# Reading substitutions at a nanobody interface with a LuxR-type regulator

The surface this nanobody covers centres on a helical stretch of its target, where small and aliphatic side chains lie between charged and polar ones. Beside it are a short glycine-containing loop and the C-terminal tail. The target is a LuxR C-terminal-related transcriptional regulator from Pseudoalteromonas fenneropenaei, possibly just one domain of it. All structures and binding effects described here are computed, and none is measured.

Target sequence: MKYRMVHRNVGNEEARMHSIRNRLSKRECDVFRFLLSGYSYQGIAERLFITKNTVKFHASNIYKKLNVLNRIELAAQYLPLINIDIQTIEESKVK

Starting nanobody: QVQLVESGGGLVQAGGSLRLSCAASGFTFSNYIIYWYRQAPGKEREWVAAIISGSGSTRYADSVKGRFTISRDNAKNTVYLQMNSLKPEDTAVYYCNVVVLTDDGALRSYWGQGTQVTVSA

Predicted starting complex, target first:
């Protein structure tokens, strides 16, 4: 039996993504998504058909606009909130 | 080579406390985040808390703020989740997750197998 009001903020993740898109340029949004997905700068460059230095430039601007110091802090703040899958690897041990 | 082992789960009454541990090995602690996540049966995995290497900054989900505390012991390479004022809705498998920055600039994610927490009314 359902008798309780649901007070979940269903749009929190979408609202946060909307806010991020409003603060970043279109290209910066593309780079942001790849950064959170765990791609190397070179991997991002290849996927966006730009240079690695251009990726680093966009990343630096993203950090500034989102008030984070680096990629680890970006991930710490945004990865749990946006529910993006990182490349997850179950690595075999090689010593 | 990266290994994460959670422990400290169990059965506890509502209002009680538990301390979870995540023992980490197989990587150098320079640029990483350790997260706690939880997953209740039939529900999606949900983020609980995070601690960042270097600064030691912590973050918490709103549902656990003021009740849970994440901390680390560098000498033991172990991260803890102190869970106080437990509620039945905290019942879940709790997972330790480490996200590391690799030398080539990528992020890699590693998961433990989880530890069960059950909070009875």
């Amino acid at each position: 039996m359902k008798y309780r009001m649901v007070h979940r903020n269903v749009g929190n993740e979408e609202a946060r993504m909307h806010s991020i898109r409003n603060r970043l340029s279109k290209r910066e949004c593309d780079v942001f998504r790849f950064l959170l997905s765990g791609y190397s700068y070179q991997g991002i460059a290849e996927r966006l058909f730009i240079t690695k230095n251009t990726v680093k430039f966009h990343a630096s601007n993203i950090y500034k606009k989102l008030n984070v110091l680096n990629r680890i802090e970006l991930a710490a703040q945004y990865l749990p909130l946006i529910n993006i899958d990182i490349q997850t690897i179950e690595e075999s041990k090689v010593k | 080579q990266v290994q994460l082992v959670e422990s400290g789960g169990g059965l506890v009454q509502a209002g009680g406390s538990l301390r979870l541990s995540c023992a980490a090995s197989g990587f150098t602690f320079s640029n990483y985040i350790i997260y706690w996540y939880r997953q209740a049966p039939g529900k999606e995995r949900e983020w609980v808390a995070a601690i960042i290497s270097g600064s030691g900054s912590t973050r918490y989900a709103d549902s656990v703020k003021g009740r849970f505390t994440i901390s680390r012991d560098n000498a033991k390479n172990t991260v803890y989740l102190q869970m106080n004022s437990l509620k039945p809705e905290d019942t879940a498998v709790y997972y330790c997750n480490v996200v590391v920055l690799t030398d080539d600039g990528a992020l890699r994610s590693y998961w433990g197998q989880g530890t069960q927490v059950t909070v009875s009314a």

Numbering runs sequentially along each chain, without an antibody numbering scheme. At the start, the binder's CDR1, CDR2 and framework Trp47 cover the target's helical surface from Ile72 to Pro80, while CDR3 reaches the target's Gly38, Ser40, Arg71, Ile72 and Glu91. Each trial makes substitutions in the template, meaning the best design so far, and is compared with it.

## Trial 1: A106G

A106G, in CDR3, is predicted to be harmless, and the template is unchanged. Binder Ala106 rests against target Ser40, whereas glycine only grazes that loop and Arg71. Meanwhile binder Asp104 picks up Ser40, and binder Arg59 hydrogen-bonds to the backbone of target Ala76. These contacts may offset the missing methyl group.

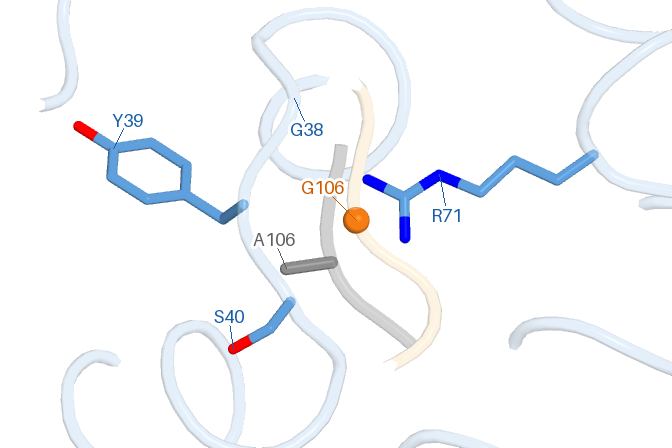
A106G beside target Gly38, Tyr39, Ser40 and Arg71, with the old side chain gray, the new one orange and target residues blue. Here and below, any dashes link polar atoms that lie close in one sampled model; some don't hold up in repeat predictions, and the text doesn't count them.

## Trial 2: R108H

R108H, also in CDR3, is level with the template by the score and is not kept. Binder Arg108 forms a salt bridge with target Glu91, which the shorter, mostly neutral histidine hardly reaches. A bridge appears between binder Arg45 and target Asp85, so the original one seems either minor or replaceable.

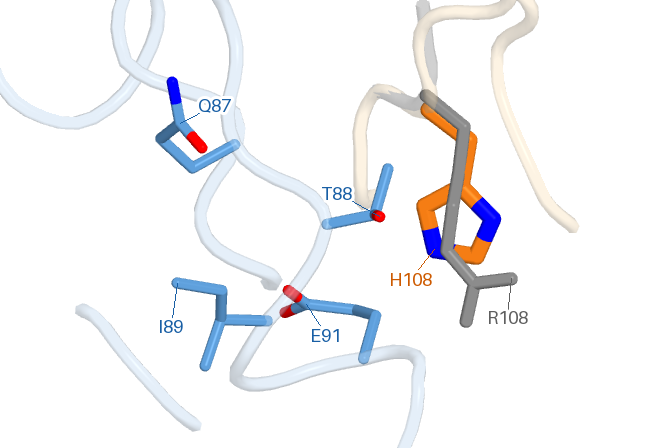
R108H with target Gln87, Thr88, Ile89 and Glu91.

## Trial 3: I33M and R108Y

Together, I33M in CDR1 and R108Y bring a predicted loss and are set aside. Methionine touches the same target residues as isoleucine: Ile72, Ala75 and Ala76. Tyrosine trades the Glu91 salt bridge for contact with target Val94. Histidine gave up that bridge without penalty, so its absence is an incomplete explanation, and neither substitution can be singled out.

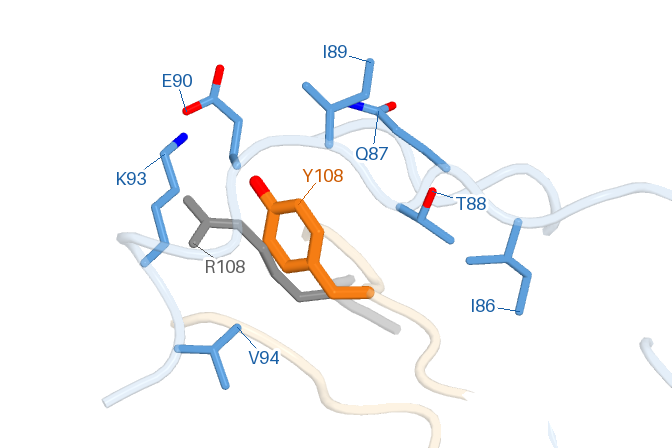
R108Y with target residues Ile86 to Glu90, Lys93 and Val94.

## Trial 4: Y35I

Y35I, in CDR1, is predicted to be neutral, so tyrosine stays. Binder Tyr35 hydrogen-bonds to the backbone of target Ala75 and lies against Leu79 and Pro80. Isoleucine keeps only Leu79. The binder repositions, and its Arg59 bonds to the backbones of target Ala76 and Gln77, perhaps compensating for the lost hydroxyl and ring.

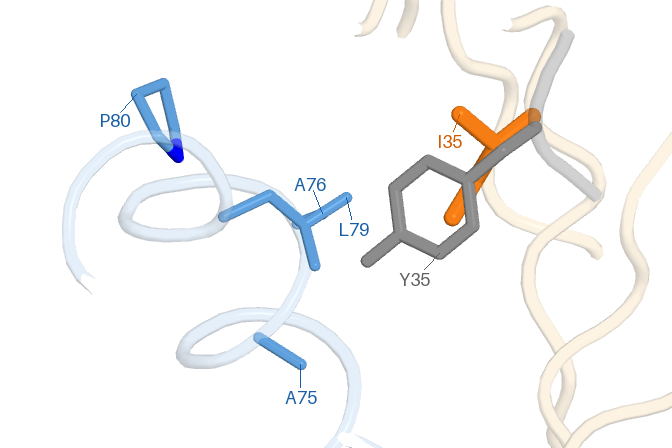
Y35I with target Ala75, Ala76, Leu79 and Pro80.

## Trial 5: V99T and A106L

The CDR3 pair V99T and A106L is expected to reduce affinity and is dropped. Binder Val99 only brushes target Ile72 and Leu79, while threonine meets Ile86. Leucine sits on target Ser40, as alanine does. The likelier cost is next door, where binder Leu107 loses both its backbone hydrogen bond and its packing with target Gly38. Either substitution could have disturbed the loop.

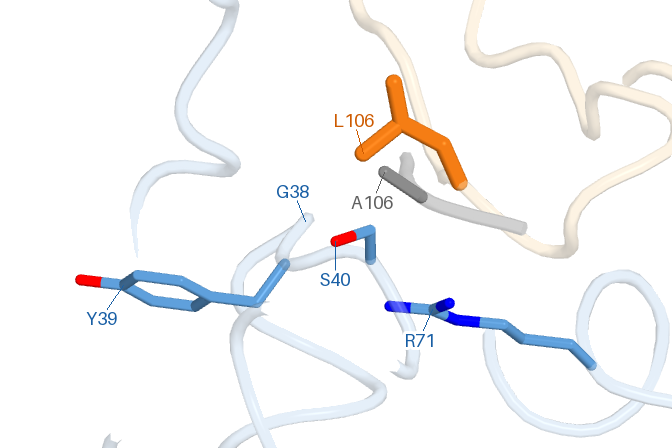
A106L with target Gly38, Tyr39, Ser40 and Arg71.

## Trial 6: Y32M

Y32M, in CDR1, gives neither a predicted gain nor a loss, and the template stands. Tyrosine and methionine both make only glancing contact with target Ile72. A side chain so little engaged can apparently change shape without much consequence.

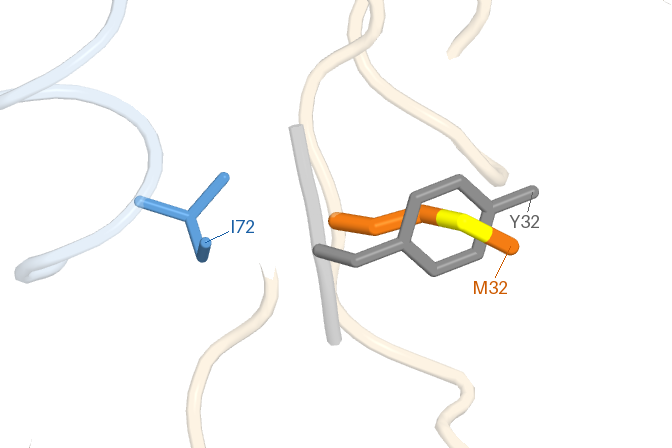
Y32M near target Ile72.

## Trial 7: L107Q

L107Q, in CDR3, is inferior by the score and is not retained. Binder Leu107 nestles against target Gly38 and Arg71 and shares a backbone hydrogen bond with Gly38. Glutamine still touches Gly38, but the bond and the Arg71 contact disappear as the binder moves. A polar amide probably seats less well here than a hydrophobic group, which shows how a side chain can influence a backbone bond.

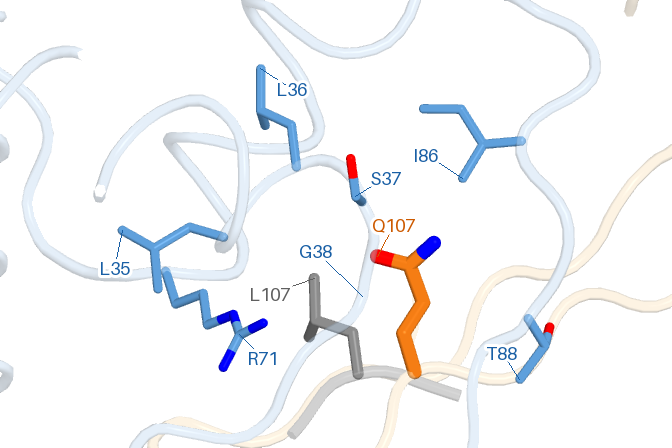
L107Q with target Leu35 to Gly38, Arg71, Ile86 and Thr88.

## Trial 8: I33V

I33V is predicted to be helpful and becomes the template. One carbon smaller than isoleucine, valine keeps target Ile72 and Ala76 and releases Ala75. Binder Arg108 also gains a salt bridge with target Glu90. A compact side chain may fit more comfortably against the helix, although the distant bridge could contribute too.

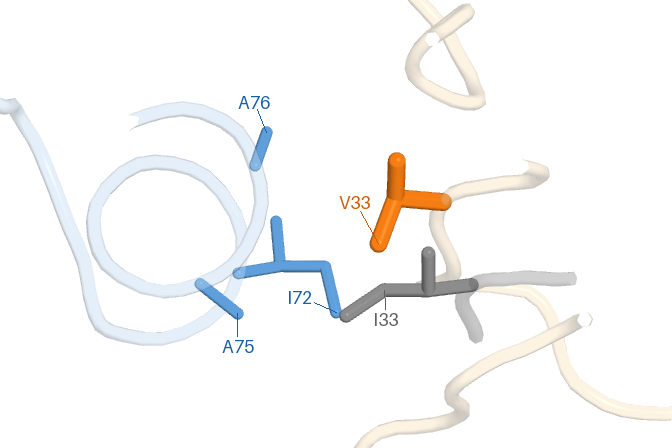
I33V with target Ile72, Ala75 and Ala76.

## Trial 9: Y35R

Y35R produces a large predicted loss, and the I33V template remains. Binder Tyr35 bonds to the backbone of target Ala75 and covers Ala76, Leu79 and Pro80. With arginine, the complex cannot be modelled reliably, so there are no new contacts to read. Since isoleucine was tolerated, the likely problem is a charge placed on a nonpolar patch.

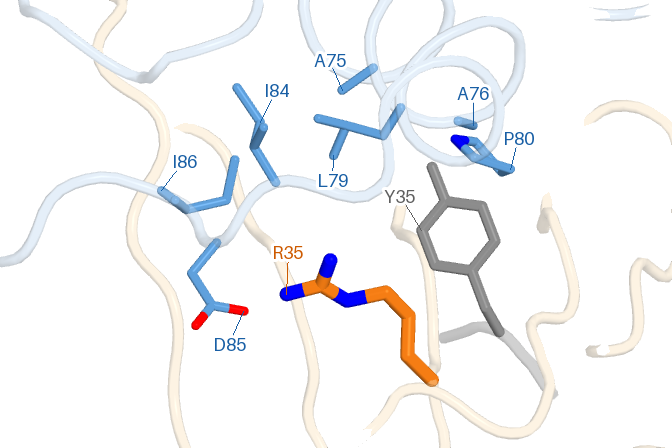
Y35R with target Ala75, Ala76, Leu79, Pro80 and Ile84 to Ile86.

## Trial 10: L107R

L107R is predicted to be very harmful and is discarded. In this template, binder Leu107 bonds to the backbone of target Gly38 and fits among Gly38, Arg71 and Ile86. The arginine variant has no dependable binding arrangement. As with glutamine, polarity seems unwelcome, and a positive charge beside target Arg71 may add repulsion.

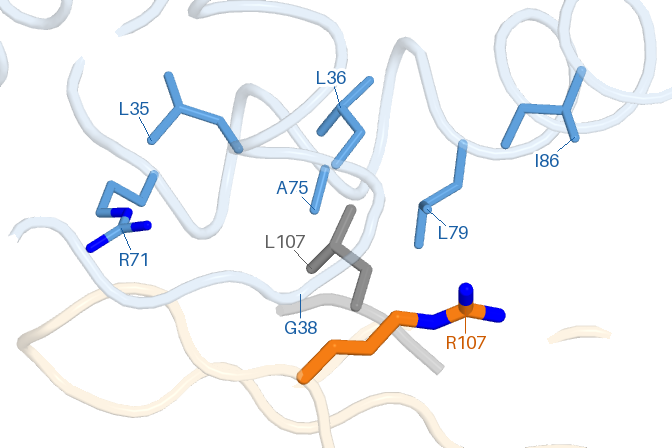
L107R with target Leu35, Leu36, Gly38, Arg71, Ala75, Leu79 and Ile86.

## Trial 11: V99M and G105K

Combining V99M and G105K in CDR3 is expected to reduce affinity sharply, so neither is kept. Methionine preserves valine's contact with target Ile86, and lysine preserves glycine's backbone hydrogen bond to target Arg71. The binder shifts, however: its Leu101 gains target Ile72, its Val33 loses that residue, and its Arg108 leaves target Glu90. Lysine near Arg71 could be repelled, but methionine's extra length could also be responsible.

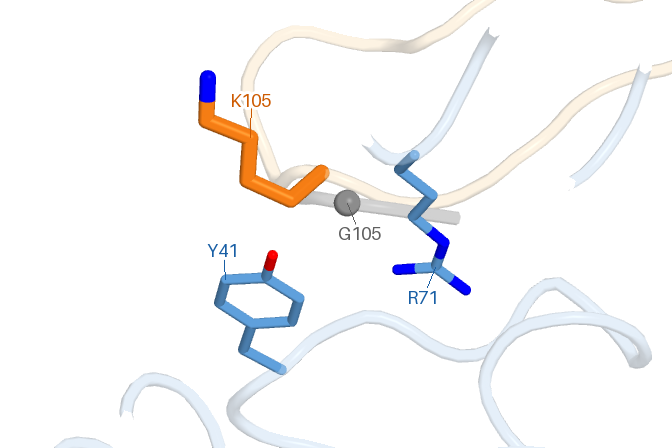
G105K with target Tyr41 and Arg71.

## Trial 12: R59K and S109D

R59K in CDR2 with S109D in CDR3 is far inferior by the score, leaving the template as it is. Binder Arg59 lies against target Gln77, and binder Ser109 against target Ile86. The variant yields no trustworthy model of the complex. Putting aspartate beside a hydrophobic residue is the more drastic chemical change, but the pair cannot establish which substitution does the damage.

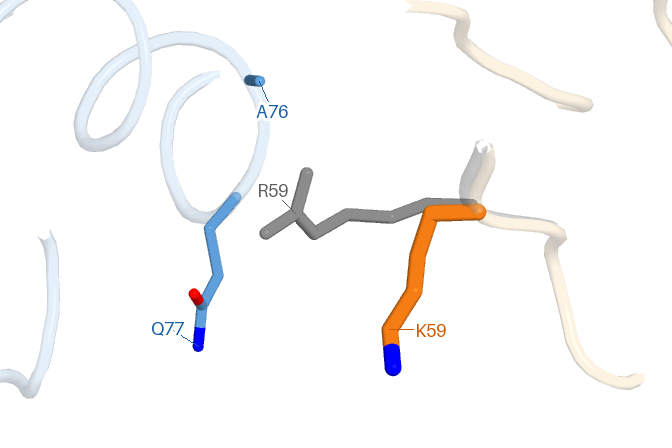
R59K with target Ala76 and Gln77, the variant laid onto the earlier design's pose.

## Trial 13: L107Y

L107Y is expected to leave affinity about the same, and leucine stays. Tyrosine retains the Gly38 backbone bond and the packing with target Gly38 and Arg71. It exchanges target Ile86 for Ala75 and adds a hydrogen bond to the Arg71 backbone, while binder Val99 also loses Ile86. Set beside glutamine and arginine, this suggests that the site accepts a bulky, largely hydrophobic group, whether aliphatic or aromatic.

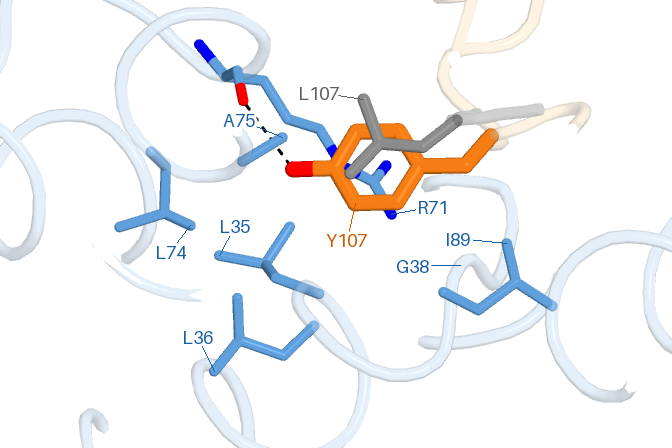
L107Y with target Leu35, Leu36, Gly38, Arg71, Leu74, Ala75 and Ile89.

## Trial 14: G105E

G105E is expected to enhance affinity and joins I33V in the template. Glutamate keeps glycine's backbone hydrogen bond to target Arg71 and adds a side chain that leans on target Tyr41. The binder adjusts its position, and its Arg108 loses the bridge to target Glu90. Nearby target Lys52, Lys56 and Arg71 may favor a negative charge, although no salt bridge to them appears. That reading also fits the earlier pair containing lysine here.

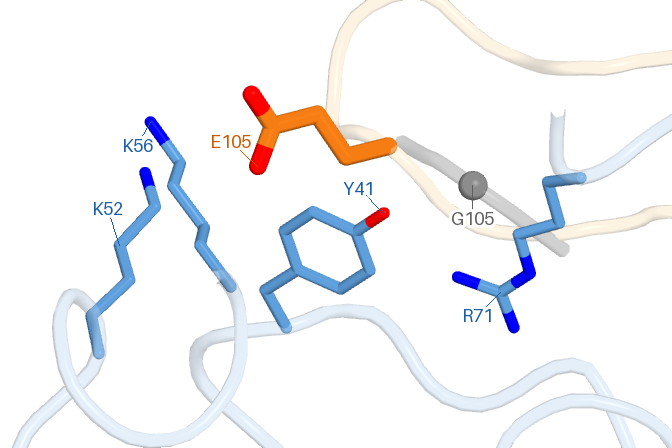
G105E with target Tyr41, Lys52, Lys56 and Arg71.

## Trial 15: N31V

N31V, in CDR1, is predicted to be harmless but offers no advantage, so it is not adopted. Binder Asn31 skims target Ile72, and valine settles against it more fully. The hydrophobic match is sensible, yet this added contact seems too small to matter.

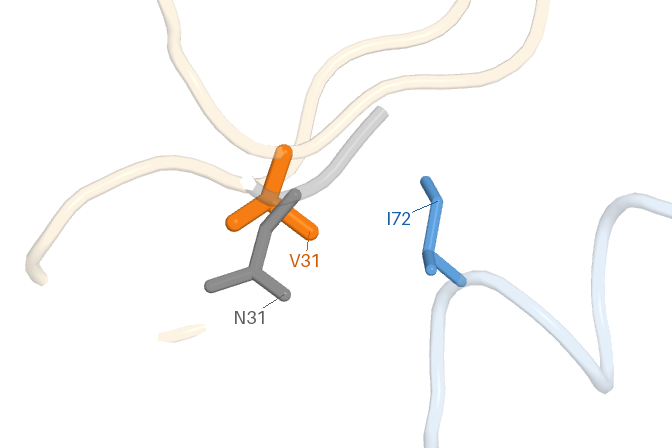
N31V beside target Ile72.

## Trial 16: L101W and D104Y

The CDR3 substitutions L101W and D104Y amount to a large predicted loss and are rejected. Tryptophan contacts target Arg71 and Ile72, just as leucine does. Binder Asp104 scarcely reaches target Ser40, while tyrosine meets target Lys93. The binder moves, and its Leu107 loses the backbone bond to target Gly38. The added bulk may displace the loop, though neither ring is tested alone.

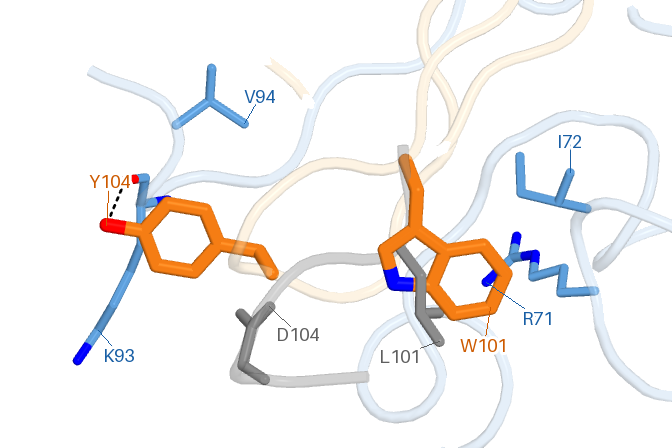
L101W and D104Y with target Arg71, Ile72, Lys93 and Val94.

## Trial 17: R59L and Y110K

R59L in CDR2 with Y110K in CDR3 is superior by the score, and both enter the template. Leucine keeps arginine's contact with target Gln77 and adds Ala76, a natural partner for a nonpolar group. Binder Tyr110 has no consistent target contact, whereas lysine lies against Ile89, presumably through its aliphatic stem.

As the complex rearranges, binder Val2 and Phe29 also reach target Ile89, binder Gln1 meets target Glu91, and binder Tyr35 releases target Leu79. Better coverage of the helix and tail plausibly explains the predicted gain, which belongs to the pair.

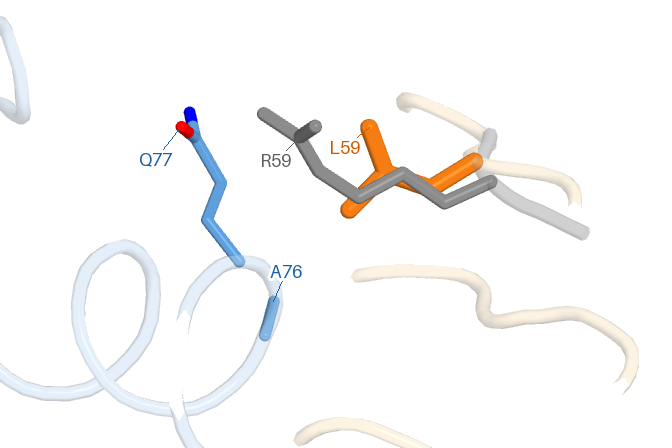
R59L with target Ala76 and Gln77.

## Trial 18: R108N and S109K

R108N with S109K is predicted to be strongly harmful, and the template holds. Binder Arg108 now hydrogen-bonds to target Gln87 and the Gly38 backbone and lies along Gln87, Thr88 and Ile89, despite the like charge of nearby Lys93. Asparagine retains only the packing with Gln87 and Ile89.

Lysine keeps serine's Ile86 contact and backbone bonds with target Gln87 and Ile89, and adds a bond to the Ile86 backbone. Binder Phe29 loses Ile89. Losing arginine's link between loop and tail is a plausible cause, but lysine may share the responsibility.

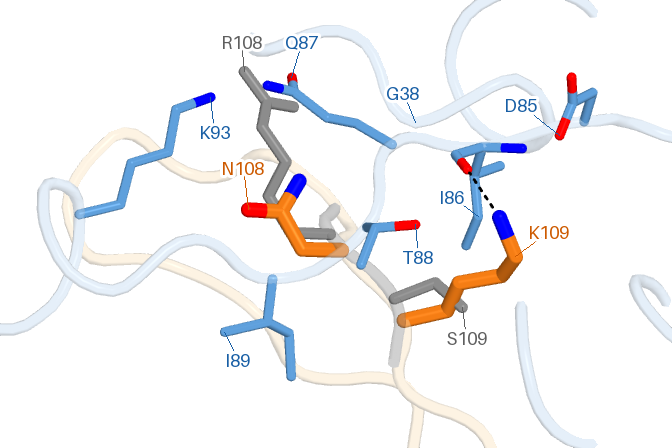
R108N and S109K with target Gly38, Asp85 to Ile89 and Lys93.

## The resulting design

The best design carries I33V, R59L, G105E and Y110K. It is far superior to the starting nanobody by the score, and its interface is predicted with confidence.

Final nanobody: QVQLVESGGGLVQAGGSLRLSCAASGFTFSNYVIYWYRQAPGKEREWVAAIISGSGSTLYADSVKGRFTISRDNAKNTVYLQMNSLKPEDTAVYYCNVVVLTDDEALRSKWGQGTQVTVSA

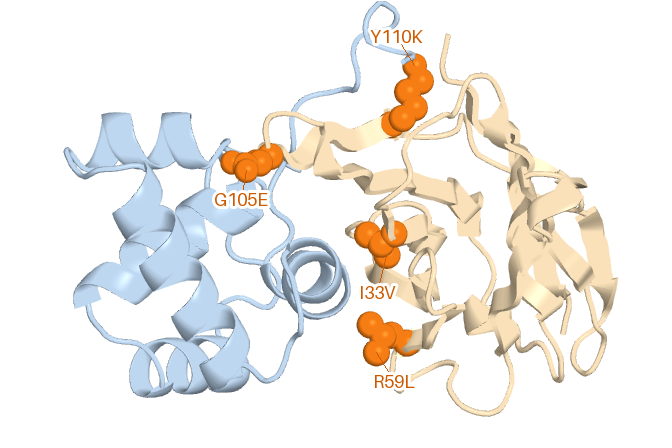
The final complex, with the target pale blue, the binder pale orange and side chains that differ from the start as orange spheres.

## What the predictions favor for this target

On the target's helical surface from Ile72 to Pro80, the predictions favor largely nonpolar cover. Compact valine suits binder position 33, and position 35 accepts tyrosine or isoleucine but not arginine. Binder Trp47, Ile52 and Leu59 complete the patch, though the evidence for Leu59 is shared with Lys110.

Around target Gly38, Tyr41 and Arg71, they favor leucine or tyrosine at binder position 107, with its backbone bond to Gly38 intact, and glutamate at 105. Glutamine and arginine at 107 are to be avoided, and every variant seen to lose that bond fares worse.

Along the target's tail, the best model uses the hydrogen bonds of binder Arg108, the backbone pairing of Ser109 and packing around target Ile89, including by Lys110. Paired trials advise caution with a charge at binder position 109, lysine at 105, or extra bulk at 99, 101, 104 and 106, without isolating any of them. The substitutions tried at the peripheral positions 31 and 32 make little predicted difference.